Biochemist: The target is a bacterial DUF5348 domain-containing protein: MKIVDITPCYRITLENGSYGMETYIDTDSKLRITFDDGKTLTGYIERVEYGTYPDENDTLIIRAEDDKLYILVGNGITDIEELSE

The starting binder is a nanobody: QVQLQESGGGLVQAGGSLRLTCALSERIDSLYFVGWFRQPPGKEREFVASLLVTEDSTHYTDSVKGRFTISRDNAENTLYLQMNSLKTEDTAVYYCAARKGRSPVILMSDLYWGQGTQVTVSS

Structure prediction before any mutation:
Amino acid sequence: MKIVDITPCYRITLENGSYGMETYIDTDSKLRITFDDGKTLTGYIERVEYGTYPDENDTLIIRAEDDKLYILVGNGITDIEELSE
Amino acid sequence: QVQLQESGGGLVQAGGSLRLTCALSERIDSLYFVGWFRQPPGKEREFVASLLVTEDSTHYTDSVKGRFTISRDNAENTLYLQMNSLKTEDTAVYYCAARKGRSPVILMSDLYWGQGTQVTVSS
Repeated sequence: MKIVDITPCYRITLENGSYGMETYIDTDSKLRITFDDGKTLTGYIERVEYGTYPDENDTLIIRAEDDKLYILVGNGITDIEELSE
Repeated sequence: QVQLQESGGGLVQAGGSLRLTCALSERIDSLYFVGWFRQPPGKEREFVASLLVTEDSTHYTDSVKGRFTISRDNAENTLYLQMNSLKTEDTAVYYCAARKGRSPVILMSDLYWGQGTQVTVSS
């Protein structure tokens, strides 16, 4: 057997009551984020800011398709999905 | 319309400390997001620290964790950034910023911005 691919990814866990909902996103993939008001944001991970366990959650900074930067803060993300280029 | 005015910048030796102050035209407890950003020479403005007022939660960029502390004084209507163990890489114009409306996502260009205060860290 031989190595045919090594792909770095983020494992992103969304709050789901007492449980997490996990998804895996390649570090350079386009993604779509859905919010609880039904709006979406599409773009790329520009930066990850890791929180200090247990009191501070992790934060994403997204560069959107319009080249603008968005900071994902607070509650209200319902889904994150990897998109095909 | 939120107006913000930074002060407390200056020249400091590496390893030193500074405390930045941001005076706001509105009560902090009427805002959702308040935070600090910086623009190093020749670089894009970058996130430093934030406080989600209604959640009383703080966030920091990795390079400042353990060294910088964001805080507020509601009575003085003031946001602070305590900067300890300063490094030459912390040299930048520092801006405070605010947003009124609650949102899970914040577009940086829609923030209310101060004019900035220069922090220079010499070796």

Where do they meet?

Structural biologist: Along target strands and loops rich in acidic residues. The binder's CDR3 pairs its backbone with target L69, I71 and V73, and packs against target F35 and Y70. CDR2 and the adjoining framework face target E49 and E56. Numbering is sequential along each chain, without an antibody scheme. All structures and effects here come from computation, not experiment.

Biochemist: Each trial modifies the incumbent, the best binder so far. What's the likely effect of I106R?

Structural biologist: Likely a loss in binding. Binder I106 shares a backbone hydrogen bond with target I71 and packs on target V73. Arginine leaves no reliable model of the complex, perhaps because a long, charged side chain suits that hydrophobic surface poorly.

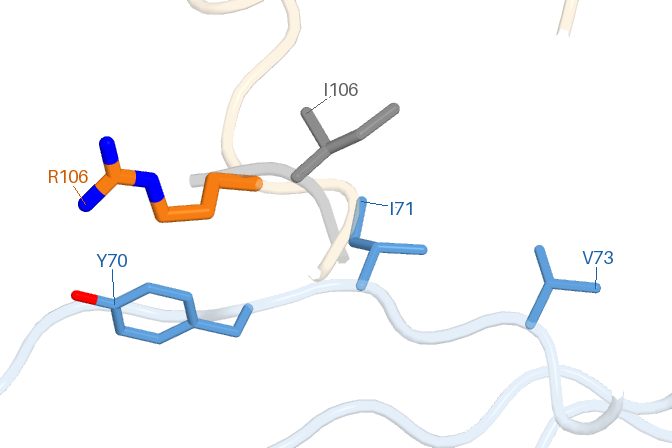
Binder substitution I106R near target Y70, I71 and V73, with the old side chain gray, the new one orange and target residues blue. These views use one predicted model apiece and draw its polar contacts as dashes; some don't hold up in repeat predictions, and the text doesn't count them.

Biochemist: Would you expect I106V to destabilise the complex?

Structural biologist: Yes, it is likely destabilised, and again the binder cannot be placed with confidence. Valine stays hydrophobic and branched but is one carbon shorter, which suggests that the fit against target V73 matters as well as polarity.

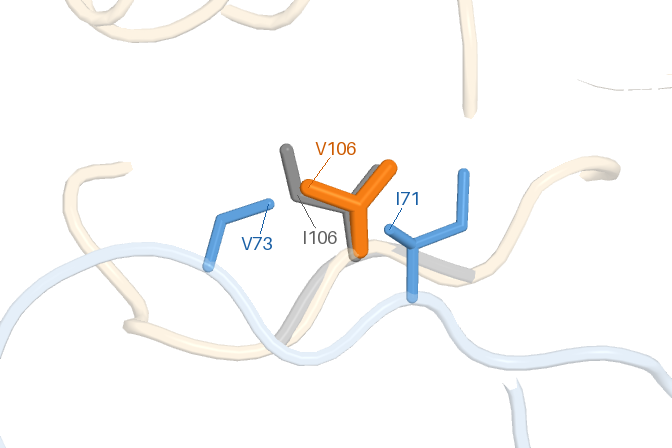
Binder I106V beside target I71 and V73.

Biochemist: After L52F and P104F, does the binder bind more or less avidly?

Structural biologist: Less avidly, the predictions suggest. Binder L52 rests on target V73, while binder P104 bonds to that residue's backbone and packs on target F35 and G76. The new arrangement is uncertain. Two rings might crowd this area, but either could be responsible.

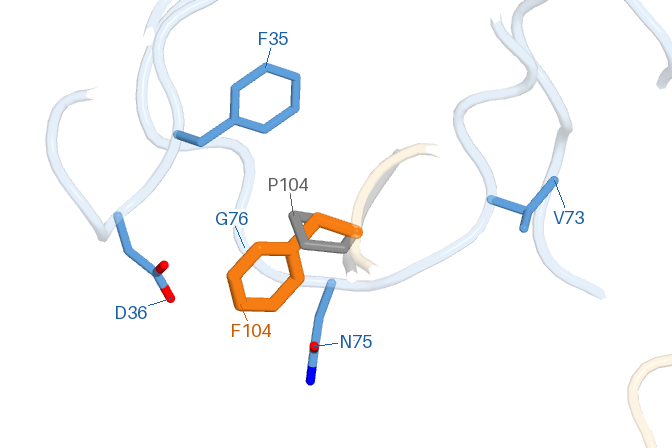
Binder P104F near target F35, V73 and G76.

Biochemist: Give a verdict on T58S with H59N: tighter, looser or the same?

Structural biologist: Predicted tighter, so both enter the incumbent. Binder T58 only grazed target E56, and binder H59 packed on it. Now binder S58 pairs its backbone with target D55 and N57, while binder N59 hydrogen-bonds to target T59 and the backbones of target E49 and N57. Binder S57 also bonds to this loop. The network plausibly outweighs a lost bond from binder Y60 and some lost CDR3 packing, though neither substitution can take sole credit.

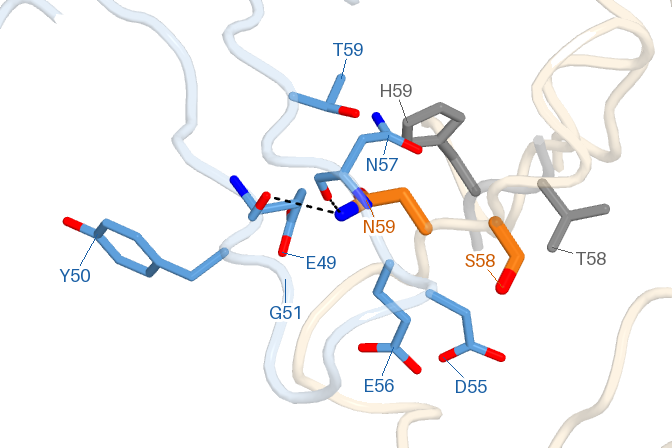
Binder T58S and H59N near target E49, D55, E56, N57 and T59.

Biochemist: Do N59S and L107D make the binder stick better?

Structural biologist: No, predicted binding worsens, with no dependable structure. Serine may be too short for the bonds binder N59 makes. Aspartate replaces a leucine lying against target K68 and Y70, and any attraction to the lysine apparently fails to rescue the pair.

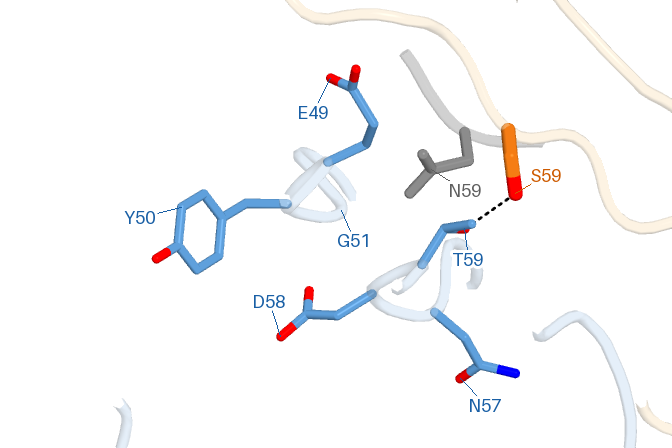
Binder N59S near target E49, N57 and T59.

Biochemist: What's the likely effect of P104G?

Structural biologist: Likely no real change, so the incumbent stays. Glycine gives up proline's packing on target V73 but keeps the backbone hydrogen bond to it. Elsewhere, binder K65 loses a bond to target T52. The proline ring seems dispensable here.

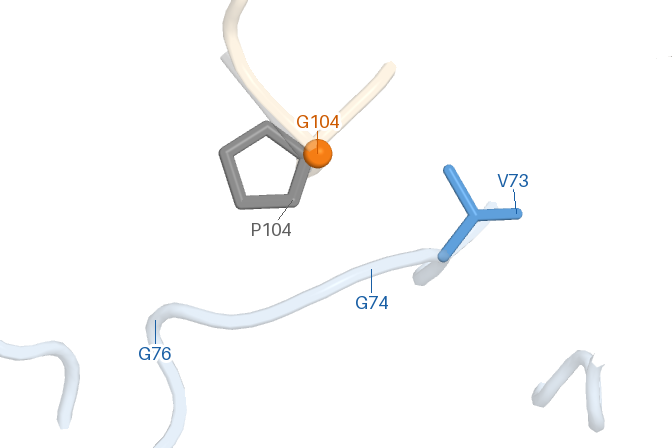
Binder P104G beside target V73, G74 and G76.

Biochemist: Would you expect N59D to destabilise the complex?

Structural biologist: Yes, it is likely destabilised, and its geometry becomes unclear. Aspartate has asparagine's shape but lacks the amide that can donate hydrogen bonds to the target backbone. It would also bring negative charge near target E49.

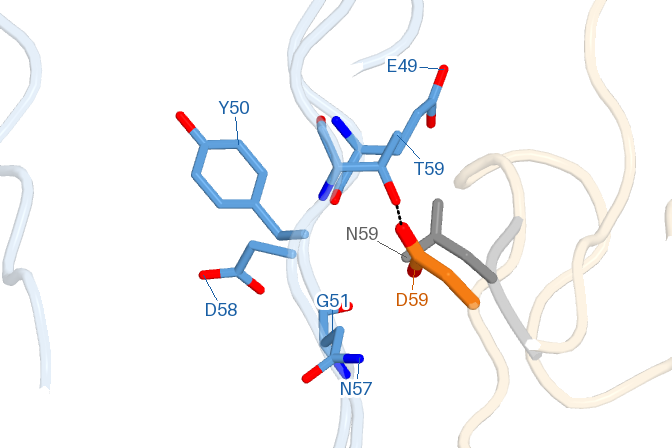
Binder N59D near target E49, N57, D58 and T59.

Biochemist: After N59H and V105I, is binding more or less avid?

Structural biologist: Less avid in the prediction, which settles on no clear binding mode. Restoring histidine probably disrupts the asparagine's bonds, while isoleucine enlarges a binder side chain that packs on target F35. Their effects cannot be separated.

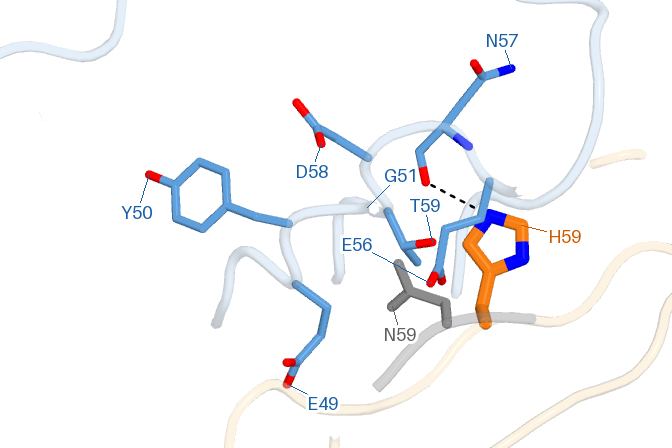
Binder N59H near target E49, E56, N57 and T59.

Biochemist: Your verdict on P104F with M108N?

Structural biologist: Predicted much looser, without a trustworthy structure. Binder P104 lies against target V73, and binder M108 packs on target L69 and I71. Asparagine would put a short, polar group on that hydrophobic patch, although the phenylalanine may contribute to the loss too.

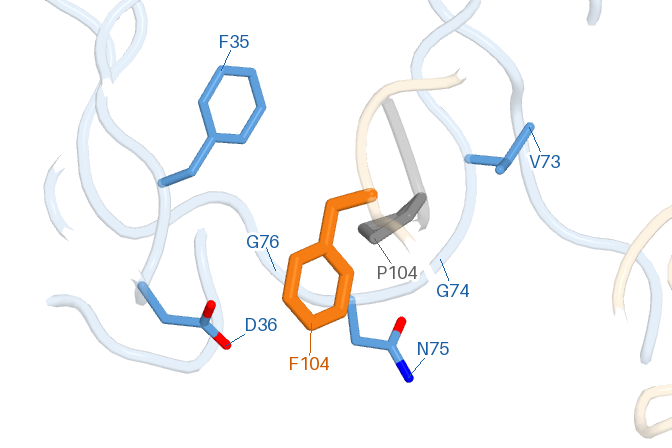
Binder P104F near target F35, V73, N75 and G76.

Biochemist: Does N59Q make the binder stick better?

Structural biologist: No, binding is predicted to weaken, and the placement is unreliable. Glutamine keeps the amide but extends it by one carbon. I infer that bonding to target E49, N57 and T59 needs asparagine's reach as well as its chemistry.

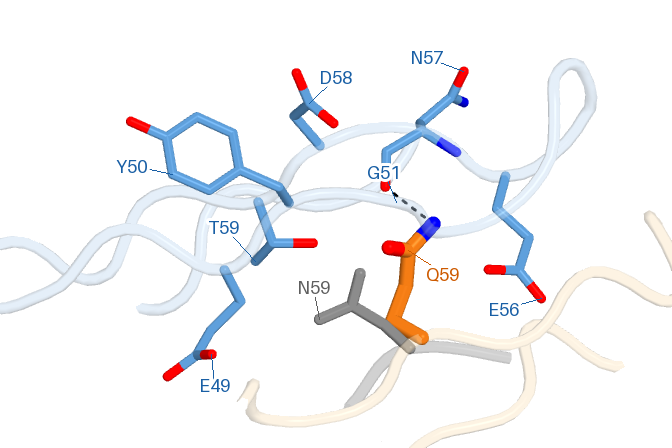
Binder N59Q near target E49, N57 and T59.

Biochemist: What's the likely effect of L52A with I106L?

Structural biologist: Likely a large loss in binding. Alanine removes most of the side chain that packs on target N57 and V73, and leucine shifts the branch point of the one now lying on target I71. Either could spoil the fit, but the model is too uncertain to show how.

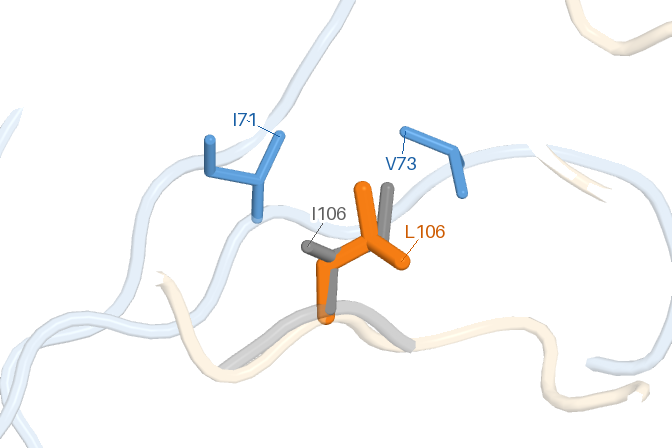
Binder I106L beside target I71 and V73.

Biochemist: Would you expect S57Q to destabilise the complex?

Structural biologist: No, it is likely stabilised, and this becomes the incumbent. Binder S57 hydrogen-bonded to target D55 and N57. Glutamine packs against both and reaches the backbone of target P54, so its length probably helps it cover the loop without adding charge. Binder Y32 also gains packing on target V73, and binder P104 on target N75.

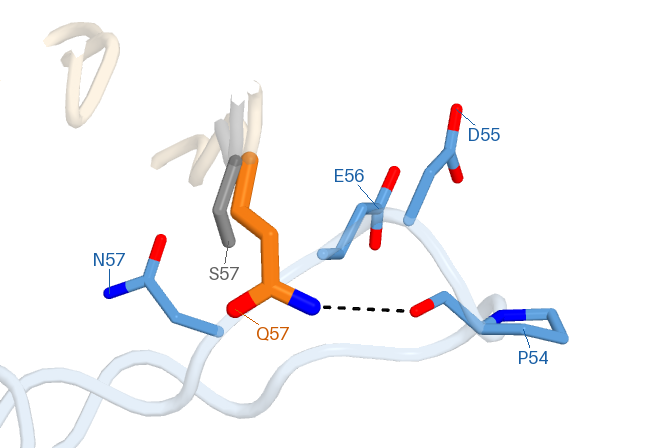
Binder S57Q beside target P54, D55, E56 and N57.

Biochemist: After Y32S and M108L, is binding more or less avid?

Structural biologist: Far less avid, the computation suggests, with no convincing arrangement. Serine removes the ring resting on target V73, while leucine reshapes the side chain covering target L69 and I71. The loss could come from either.

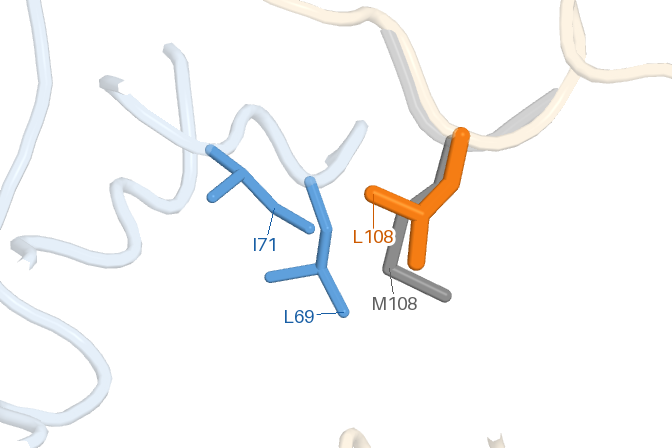
Binder M108L beside target L69 and I71.

Biochemist: Give a verdict on Q57S with M108I.

Structural biologist: Predicted about the same, so the incumbent keeps Q57 and M108. Isoleucine preserves methionine's backbone bond to target L69 and its packing on target L69 and I71. Serine merely brushes target E56, and CDR2 loses other contacts while CDR3 gains packing on target F35, V73 and G76. These shifts may offset each other.

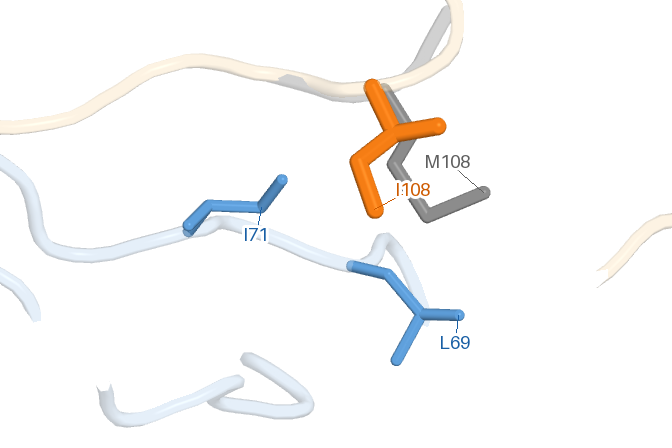
Binder M108I beside target L69 and I71.

Biochemist: Do L52F and N59I make the binder stick better?

Structural biologist: No, predicted binding is much worse, and the complex is poorly defined. Isoleucine's side chain cannot make the hydrogen bonds of binder N59, and phenylalanine adds bulk against target N57 and V73. Both are plausible causes.

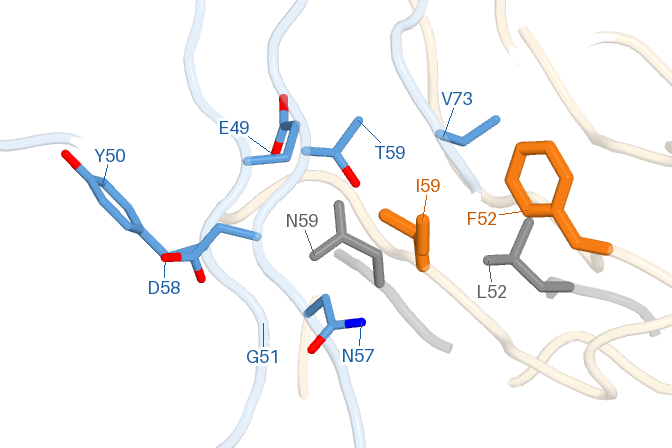
Binder L52F and N59I near target E49, N57, T59 and V73.

Biochemist: What's the likely effect of V105L with L107F?

Structural biologist: Likely a large loss in binding. Binder V105 packs on target F35, Y70 and L72, and binder L107 on target K68 and Y70. Enlarging both might cause crowding around Y70, but there is no credible structure to confirm that.

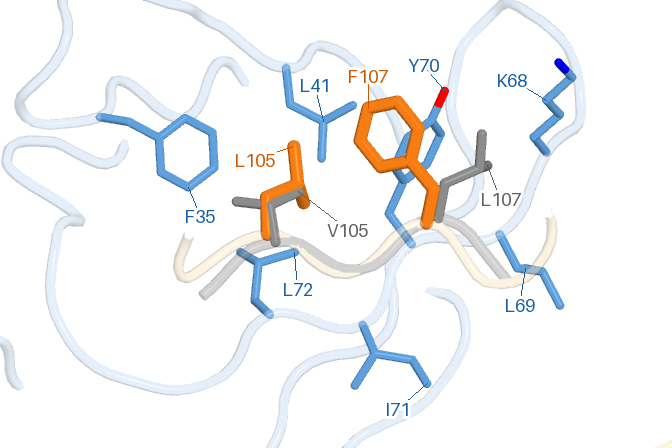
Binder V105L and L107F near target F35, K68, Y70 and L72.

Biochemist: Would you expect R102Y with V105Y to destabilise the complex?

Structural biologist: No, it is likely stabilised by a large margin, and both join the incumbent. Binder R102 had no persistent contact, and Y102 only skims target D36, N75 and G76. Binder Y105 keeps valine's packing on target F35 and Y70, gives up target L72 and adds a hydrogen bond to target D37. Binder P104 moves from target N75 back onto F35 and G76. Y105 offers the clearer explanation, combining an aromatic ring with a hydrogen-bond donor, but neither substitution appears alone.

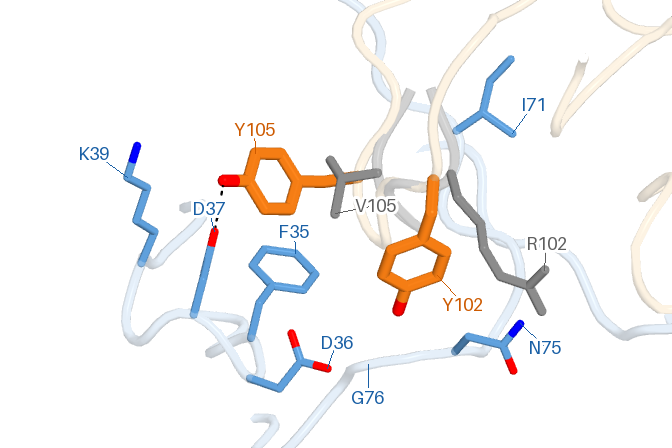
Binder R102Y and V105Y near target F35, D36, D37, N75 and G76.

Biochemist: Which design is best overall?

Structural biologist: The one carrying S57Q, T58S, H59N, R102Y and V105Y. It has a confidently modelled interface and is predicted to bind far better than the start.

Its sequence is: QVQLQESGGGLVQAGGSLRLTCALSERIDSLYFVGWFRQPPGKEREFVASLLVTEDQSNYTDSVKGRFTISRDNAENTLYLQMNSLKTEDTAVYYCAARKGYSPYILMSDLYWGQGTQVTVSS

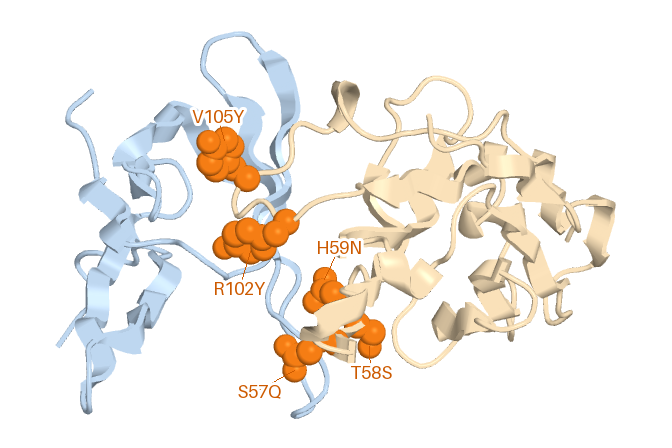
The whole final complex, with the target pale blue, the binder pale orange and side chains that differ from the start as orange spheres.

Biochemist: So what does this target want from a binder?

Structural biologist: The predictions favor CDR3 backbone pairing with target L69 and I71, supported by well-fitted hydrophobic side chains. In the binder, that means isoleucine at 106, leucine at 107 and methionine, or possibly isoleucine, at 108. Tyrosine at 105, introduced alongside tyrosine at 102, spans the target's aromatic patch and D37. Position 104 accepts proline or glycine, while binder Y32 and L52 cover target V73.

Against the target's acidic loop, they favor neutral, polar CDR2 residues: glutamine at 57, serine at 58 and especially asparagine at 59.

They argue against aspartate or glutamine at binder position 59, and arginine or valine at 106. Phenylalanine at 52 or 104, polar residues at 107 or 108, and trimming 32 or 52 also look risky, though that evidence comes only from paired substitutions.